Design review of a helical minibinder against glycine cleavage system H protein

Target, the H protein from Wickerhamomyces: MFSRSLLRSSSATSRLMLNNTLKLSFRYQSSLIGKFNKESLINTYSKGPIDLRFTEDHEYVAAHPDQTAFIGITKYASDAIGDVTFVELPEIGDKIDQGDVIGSIESVKSSNDIFAPISGEVIAINEQLNDNAPLVNSDPLGDGWIVQVKVEDAEQLKELQNEQEYEESLKQDA

Starting binder, 64 residues: EESELDREFRKAMQRLFNQERKDLQQFFREHGITDKDDRQEYRDEFKARRQEIRQEYERAKAAQ

A model of the two together, with the target as the first chain:
């Protein structure tokens, strides 16, 4: 633990140690988002780069260079919902506006709407969730993805939080 | 056979969800309803009805 006077008098070595401490803290708190599953379609769909964004309602967008994106929920959200028993999915071809309901996740405890982080058109749904809804809990940033959309307005992505901003918001979530 | 009935029920509930979602979105546009809390009140009514239908289905299954 560093005092304020140590920070002001820090050498380059002390600043490096502080930066490493912050990186460790960030790494532990990134487990609240969930581990990005690089083996899953949300990553392997293209060569990338992937633009990963988050909403205040704990949805994520994994946007690919071809202006398509996978949408799901974070581990934080899936933990708060509890053990998912079923997922209601939209239909392929649906036009969605930012803020529209695009799905619903139900557990024994609650039923929670999923809101569109961005405007677009549904081009795929994760049909595995029909028979394996617990994927939303076990692999939320991976095989638990909900929908894939064709992005209508890429500027909407800039309105969303990046990974660091979202993690900081979770620290202040009280 | 039970799995087939569950599958048919799930498909029917998916259609209901999507019909309600689309009807509500059109209703919000037609009436200029933009407030997040107002929209949620409408959604909660339909959500509660779907939950009742599921509970009735599960009770009927348990009685068999």
């Amino acid at each position: 633990m560093f005092s304020r006077s140590l920070l002001r008098s820090s050498s380059a070595t002390s600043r490096l140690m502080l930066n490493n401490t912050l990186k460790l803290s960030f790494r532990y708190q990134s487990s609240l988002i969930g581990k990005f599953n690089k083996e899953s379609l949300i990553n392997t769909y293209s060569k990338g780069p992937i633009d990963l964004r988050f909403t205040e309602d704990h949805e994520y967008v994994a946007a690919h260079p071809d202006q398509t994106a996978f949408i799901g929920i974070t581990k934080y959200a899936s933990d708060a919902i509890g053990d998912v028993t079923f997922v209601e999915l939209p239909e392929i071809g649906d036009k969605i506006d930012q803020g529209d309901v695009i799905g619903s996740i139900e557990s024994v405890k609650s039923s929670n709407d999923i809101f569109a982080p961005i405007s677009g058109e549904v081009i795929a749904i994760n049909e595995q969730l029909n028979d394996n809804a617990p994927l939303v809990n076990s692999d939320p940033l991976g095989d638990g993805w909900i929908v894939q959309v064709k992005v209508e307005d890429a500027e909407q992505l800039k309105e969303l939080q990046n990974e660091q901003e979202y993690e900081e918001s979770l620290k202040q979530d009280a | 056979e039970e799995s087939e009935l569950d599958r048919e029920f799930r498909k029917a509930m998916q259609r209901l969800f999507n019909q309600e979602r689309k009807d509500l979105q059109q209703f919000f546009r037609e009436h200029g309803i933009t407030d997040k809390d107002d929209r949620q009140e409408y959604r909660d009514e339909f959500k509660a009805r779907r939950q009742e239908i599921r509970q009735e289905y599960e009770r009927a299954k348990a009685a068999q």

The site on the target is made mostly of strands and loops. It is rich in acidic residues, including Glu88, Glu91, Asp94, Asp100, Glu106 and Asp113, with hydrophobic Phe86, Val101 and Phe115 among them. The binder lays two helices against it. The structures, and every gain, loss or tie described here, are computed estimates rather than measurements. Each mutant is compared with the template, the best design up to that point, and all mutations are in the binder.

The first mutant changes glutamine 14 to valine and lysine 22 to glutamine, both in helix 1. Gln14 hydrogen-bonds to the target backbone at Val87 and Leu89, and Lys22 forms salt bridges with target Glu91 and Asp94. Predicted binding is greatly reduced, and no reliable bound arrangement emerges. Valine's side chain cannot hydrogen-bond and glutamine has no charge, so either loss could be responsible.

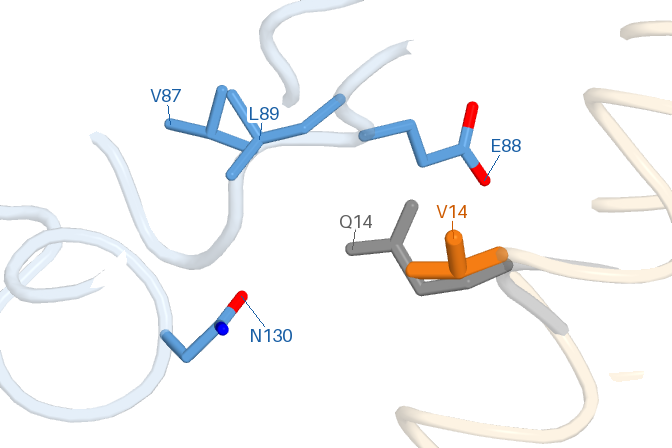
Glutamine 14 to valine, overlaid on the template's pose near target Val87, Glu88 and Leu89, with the old side chain gray, the new one orange and target residues blue. Each close-up shows one of several predicted models, with close polar atoms joined by dashes; some don't hold up in repeat predictions, and the text doesn't count them.

The next mutant combines asparagine 18 to arginine with glutamate 58 to alanine. Asn18 hydrogen-bonds to the backbone of target Leu89 and rests against Pro90 and Glu91, while Glu58 has no lasting contact. Predicted binding is essentially unchanged, and the template stays. Arg18 keeps these contacts and also bonds to the Pro90 backbone, but forms no salt bridge, so it seems to do much the same job as asparagine.

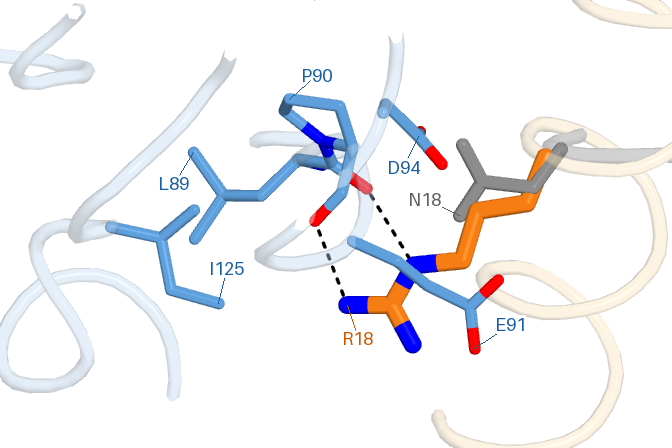
Asparagine 18 to arginine beside target Leu89, Pro90 and Glu91.

Leucine 5 to phenylalanine is paired with arginine 43 to tyrosine. Leu5 lies away from the interface, and Arg43, in helix 2, leans on target Val101. The pair is computed to be neutral and is not kept. Tyr43 still covers Val101 and hydrogen-bonds to target Asp100, but binder Lys47 loses its salt bridge to target Asp113. The gain and loss may cancel.

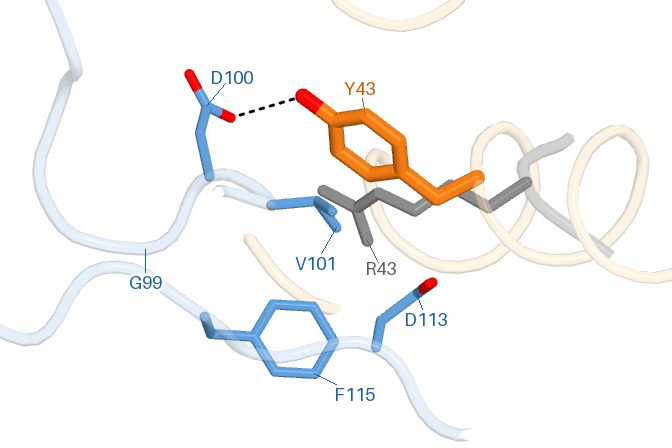
Arginine 43 to tyrosine near target Asp100 and Val101.

Another mutant takes glutamine 25 to aspartate and glutamate 56 to alanine. Gln25 hydrogen-bonds to target Asp100, whereas Glu56 makes no steady contact. The modelled interaction gets much weaker, and the binder has no dependable placement. Aspartate is the likelier cause, since it replaces a hydrogen-bond donor with a negative charge facing another.

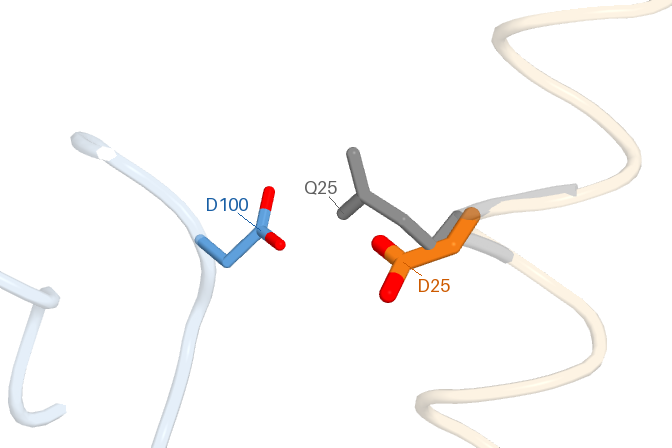
Glutamine 25 to aspartate, overlaid on the template's pose beside target Asp100.

Lysine 22 to methionine comes with glutamine 40 to methionine. Lys22 pairs with target Glu91 and Asp94, and Gln40 only grazes target Asp113 and Phe115. Predicted affinity is far lower. Met40 settles against Phe115, but Met22 hardly reaches Asp94 and the salt bridges are gone. Both mutants that neutralize position 22 fare badly, which suggests that its charge matters, although neither tests it alone.

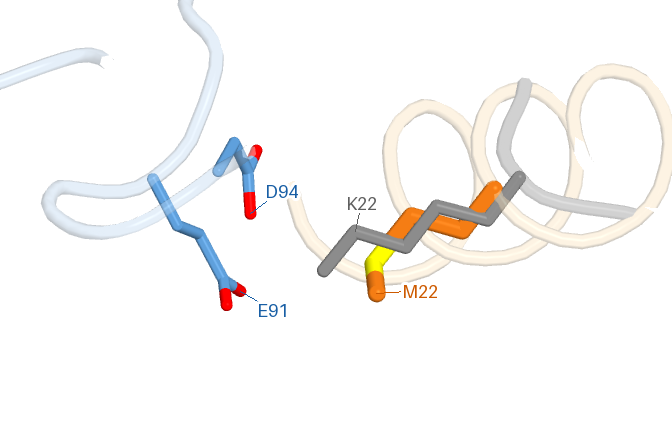
Lysine 22 to methionine near target Glu91 and Asp94.

A single mutation follows, arginine 54 to valine. Arg54 lies against target Phe86 and forms salt bridges with Glu88 and Glu106. The change is computed to be unfavorable. Val54 makes no lasting contact, so in this pose the short side chain apparently gives up the charge pairing and returns nothing.

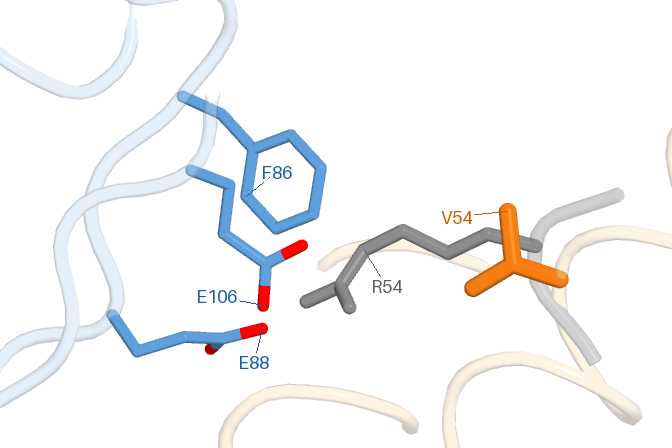
Arginine 54 to valine near target Phe86, Glu88 and Glu106.

Lysine 36 to proline is tried with arginine 54 to alanine. Lys36 forms a salt bridge with target Asp57, and Arg54 again starts with its contacts to target Phe86, Glu88 and Glu106. Predicted binding is reduced. Neither new residue engages the target, and the lost charge pairs are a plausible cause, though the cost cannot be divided between the positions.

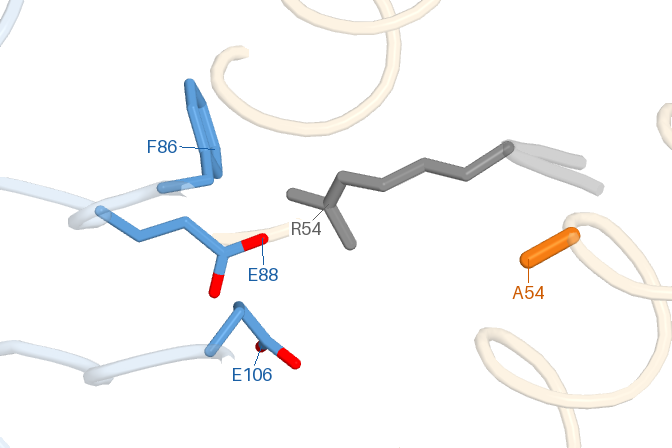
Arginine 54 to alanine near target Phe86, Glu88 and Glu106.

Arginine 43 to leucine is made alone, replacing a side chain that touches target Val101 without forming a salt bridge. Predicted affinity is higher, and this mutant becomes the template. Leu43 contacts both Val101 and Phe115 on the target, and binder Gln40 gains a hydrogen bond to target Asp113. Leucine probably suits this greasy patch better than a charged group does, and it reaches Phe115, which tyrosine here does not.

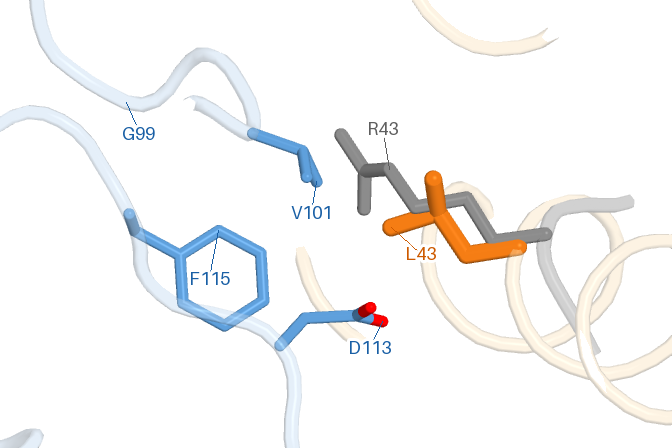
Arginine 43 to leucine near target Val101 and Phe115.

On the Leu43 template, glutamate 2 to glutamine is combined with glutamine 25 to phenylalanine. Glu2 sits near the like charge of target Asp131, and Gln25 rests on target Asp100. The modelled interaction is much weaker, with no trustworthy pose. Removing a repulsion would not be expected to hurt, so suspicion falls on the bulky nonpolar ring placed beside an aspartate.

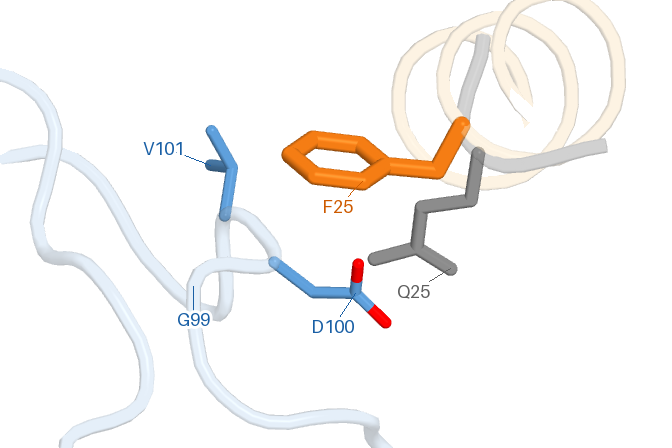
Glutamine 25 to phenylalanine, overlaid on the template's pose near target Gly99, Asp100 and Val101.

The next pair is phenylalanine 17 to glutamate and arginine 54 to tyrosine. Phe17 lies across target Glu88, Leu89, Val101 and Gly103, while Arg54 touches target Phe86 and pairs with Glu88. This combination is computed to be highly unfavorable, and its placement is uncertain. Glutamate probably costs the ring's packing while adding charge near Glu88, but the loss of Arg54 may contribute.

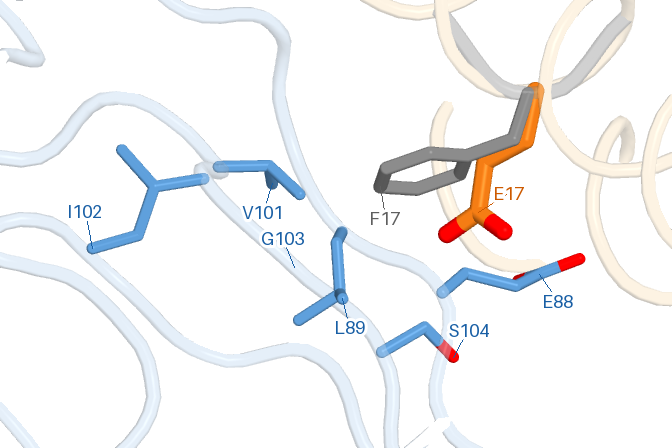
Phenylalanine 17 to glutamate, overlaid on the template's pose among target Glu88, Leu89, Val101 and Gly103.

Phenylalanine 17 to alanine is joined by arginine 21 to histidine. Phe17 covers the target surface just described, and Arg21 forms a salt bridge with target Asp94 while touching Val101 and Ile102. Predicted binding drops sharply, and no convincing complex forms. Alanine would leave a gap, and histidine is shorter than arginine and mostly uncharged, so both mutations could weaken the middle of the interface.

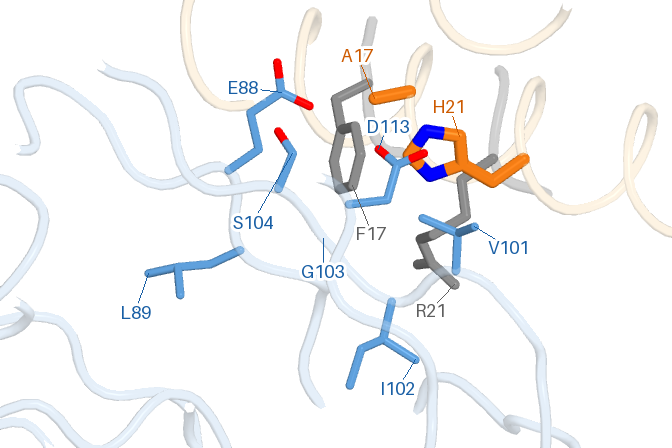
Phenylalanine 17 to alanine and arginine 21 to histidine near target Glu88, Val101, Ile102 and Gly103.

Glutamine 25 to glutamate, made alone, swaps the amide resting on target Asp100 for an acid of nearly the same shape. Predicted affinity is much lower. The binder shifts, Glu25 has no stable partner, binder Arg21 leaves target Val101, and binder Arg29 loses a salt bridge to target Asp97. Repulsion from Asp100 is the likely reason. Together with the aspartate and phenylalanine mutants, this suggests that the position needs a side chain that is polar but not acidic.

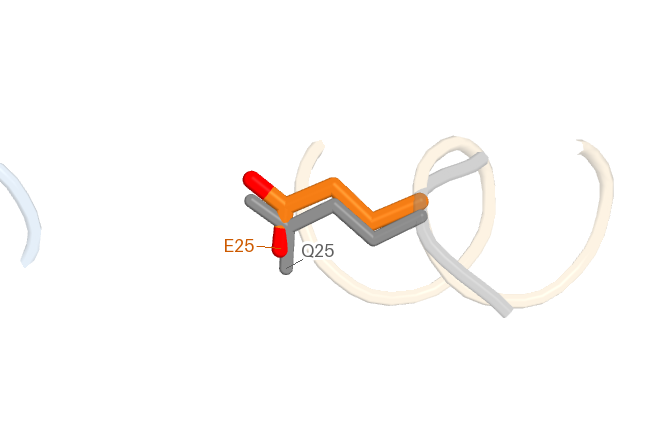
Glutamine 25 to glutamate, with the earlier binder overlaid on the mutant's pose and no target residue near enough to show.

In helix 2, glutamine 40 to arginine accompanies lysine 47 to glutamate. Gln40 hydrogen-bonds to target Asp113, and Lys47 forms a salt bridge with that aspartate and bonds to the backbone of target Ser111. The modelled interaction weakens greatly, leaving no credible docked position. Reversing the charge beside Asp113 is the probable cause, though an effect of Arg40 cannot be excluded.

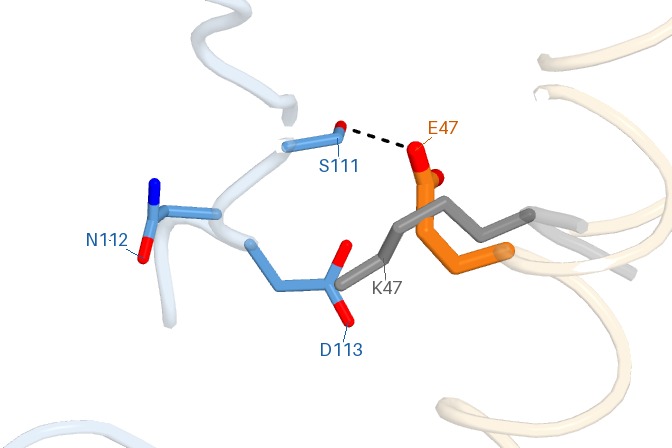
Lysine 47 to glutamate near target Ser111, Asn112 and Asp113.

Asparagine 18 to arginine is now combined with arginine 54 to valine. Asn18 contacts target Leu89, Pro90 and Glu91, and Arg54 contacts target Phe86 and Glu88. Predicted binding is improved, and both mutations enter the template. The binder shifts, and Arg18 forms a salt bridge with Glu88 while keeping the bond to the Leu89 backbone. Val54 now touches target Phe86 and Glu106, and binder Arg10, Met13 and Gln14 also gather on Phe86. Earlier, Val54 alone was unfavorable and the mutant carrying Arg18 was neutral. Here Arg18 may take over the pairing with Glu88 and allow a better fit, although Leu43 is also present this time.

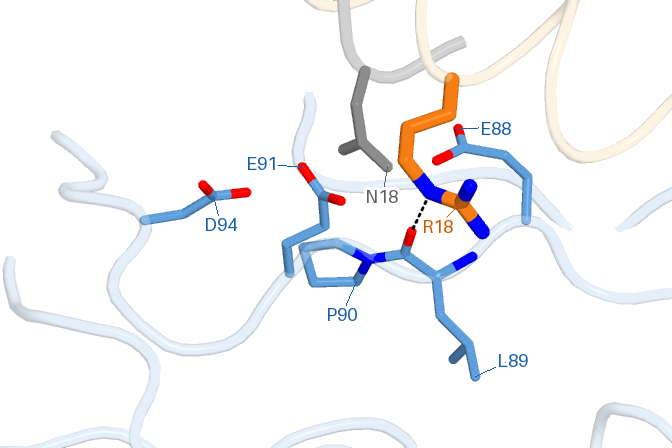
Asparagine 18 to arginine near target Glu88, Leu89 and Glu91.

Lysine 36 to arginine is then made with glutamate 58 to alanine. In the shifted pose Lys36 has no steady partner, while Glu58 hydrogen-bonds to target Thr85 and touches Val108. The pair is computed to be favorable and is carried forward. Arg36 forms a salt bridge with target Asp57 and lies against Phe115, whereas Ala58 only brushes Val108. Binder Gln14 regains a bond to the target Leu89 backbone that the shift had broken, though Arg18 loses its salt bridge to Glu88. Arginine's reach may explain the gain, but removing an acid near this acidic surface could also help.

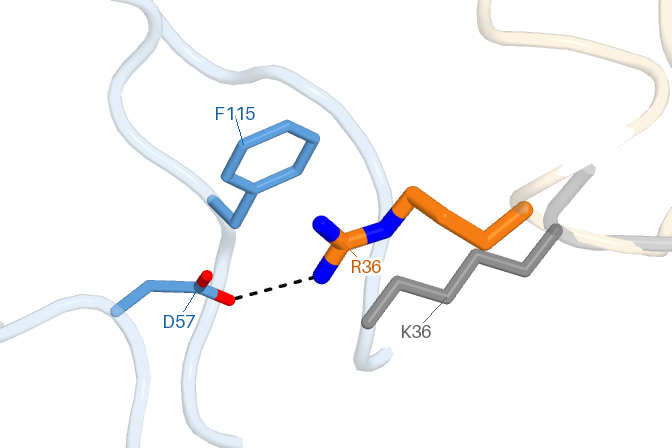
Lysine 36 to arginine beside target Asp57 and Phe115.

Glutamine 14 to asparagine is paired with leucine 43 to alanine. Gln14 touches target Phe86 and Glu88 and bonds to the backbone of Val87 and Leu89, and Leu43 covers target Val101 and Phe115. Predicted affinity falls steeply, so the template stands. Asn14 retains only Phe86, Ala43 scarcely reaches its patch, and binder Lys22 loses its salt bridge to target Asp94. Both new side chains appear too short, and their effects cannot be separated.

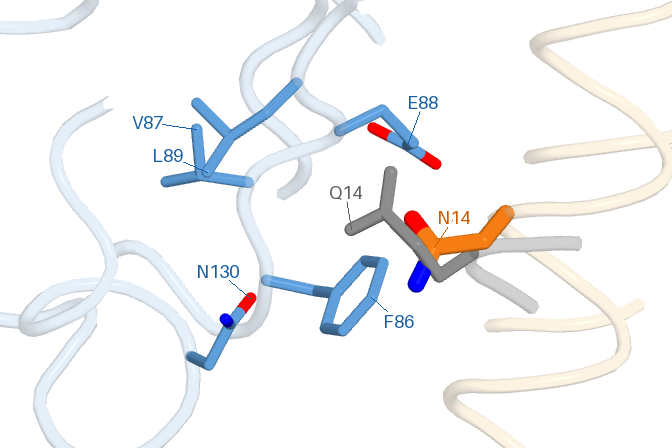
Glutamine 14 to asparagine near target Phe86, Val87, Glu88 and Leu89.

The best design carries Arg18, Arg36, Leu43, Val54 and Ala58. Its predicted binding is far better than that of the starting binder, and its interface is modelled with confidence.

Final sequence: EESELDREFRKAMQRLFRQERKDLQQFFREHGITDRDDRQEYLDEFKARRQEIVQEYARAKAAQ

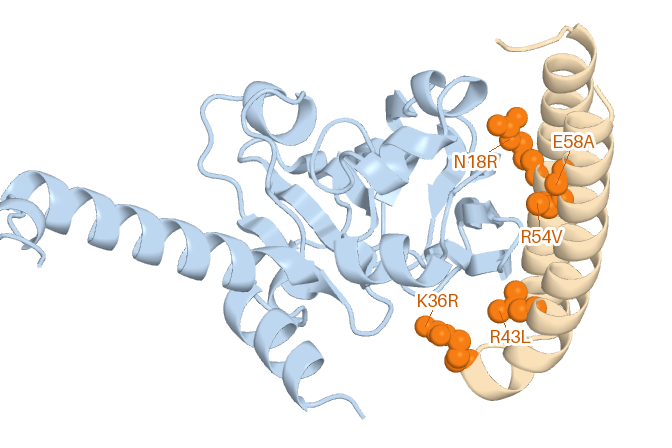
The final complex, with the target pale blue, the binder pale orange and side chains that differ from the start shown as orange spheres.

The predictions favor a binder that meets this target's acids with long basic side chains. In the best design, binder Arg21 pairs with target Glu88, Lys22 with Glu91 and Asp94, Arg36 with Asp57, Lys47 with Asp113, and Arg50 with Glu106 and Asp113. Hydrophobic surface calls for a different partner: leucine at binder position 43 against target Val101 and Phe115, and apparently a large ring at 17, which ends up against target Phe86, Glu88 and Glu106. Glutamine is favored at binder position 14, where it reaches the target backbone at Val87 and Leu89, and at 25, facing target Asp100. Valine at binder position 54 is favored only in the shifted pose, in designs that also carry Arg18 and Leu43.

The clearest thing to avoid is an acid at binder position 25. With less certainty, because those mutations come in pairs, the predictions also disfavor acids at 17 and 47, a bulky ring at 25, loss of the charge at 22, and shorter side chains at 14, 17, 21 and 43.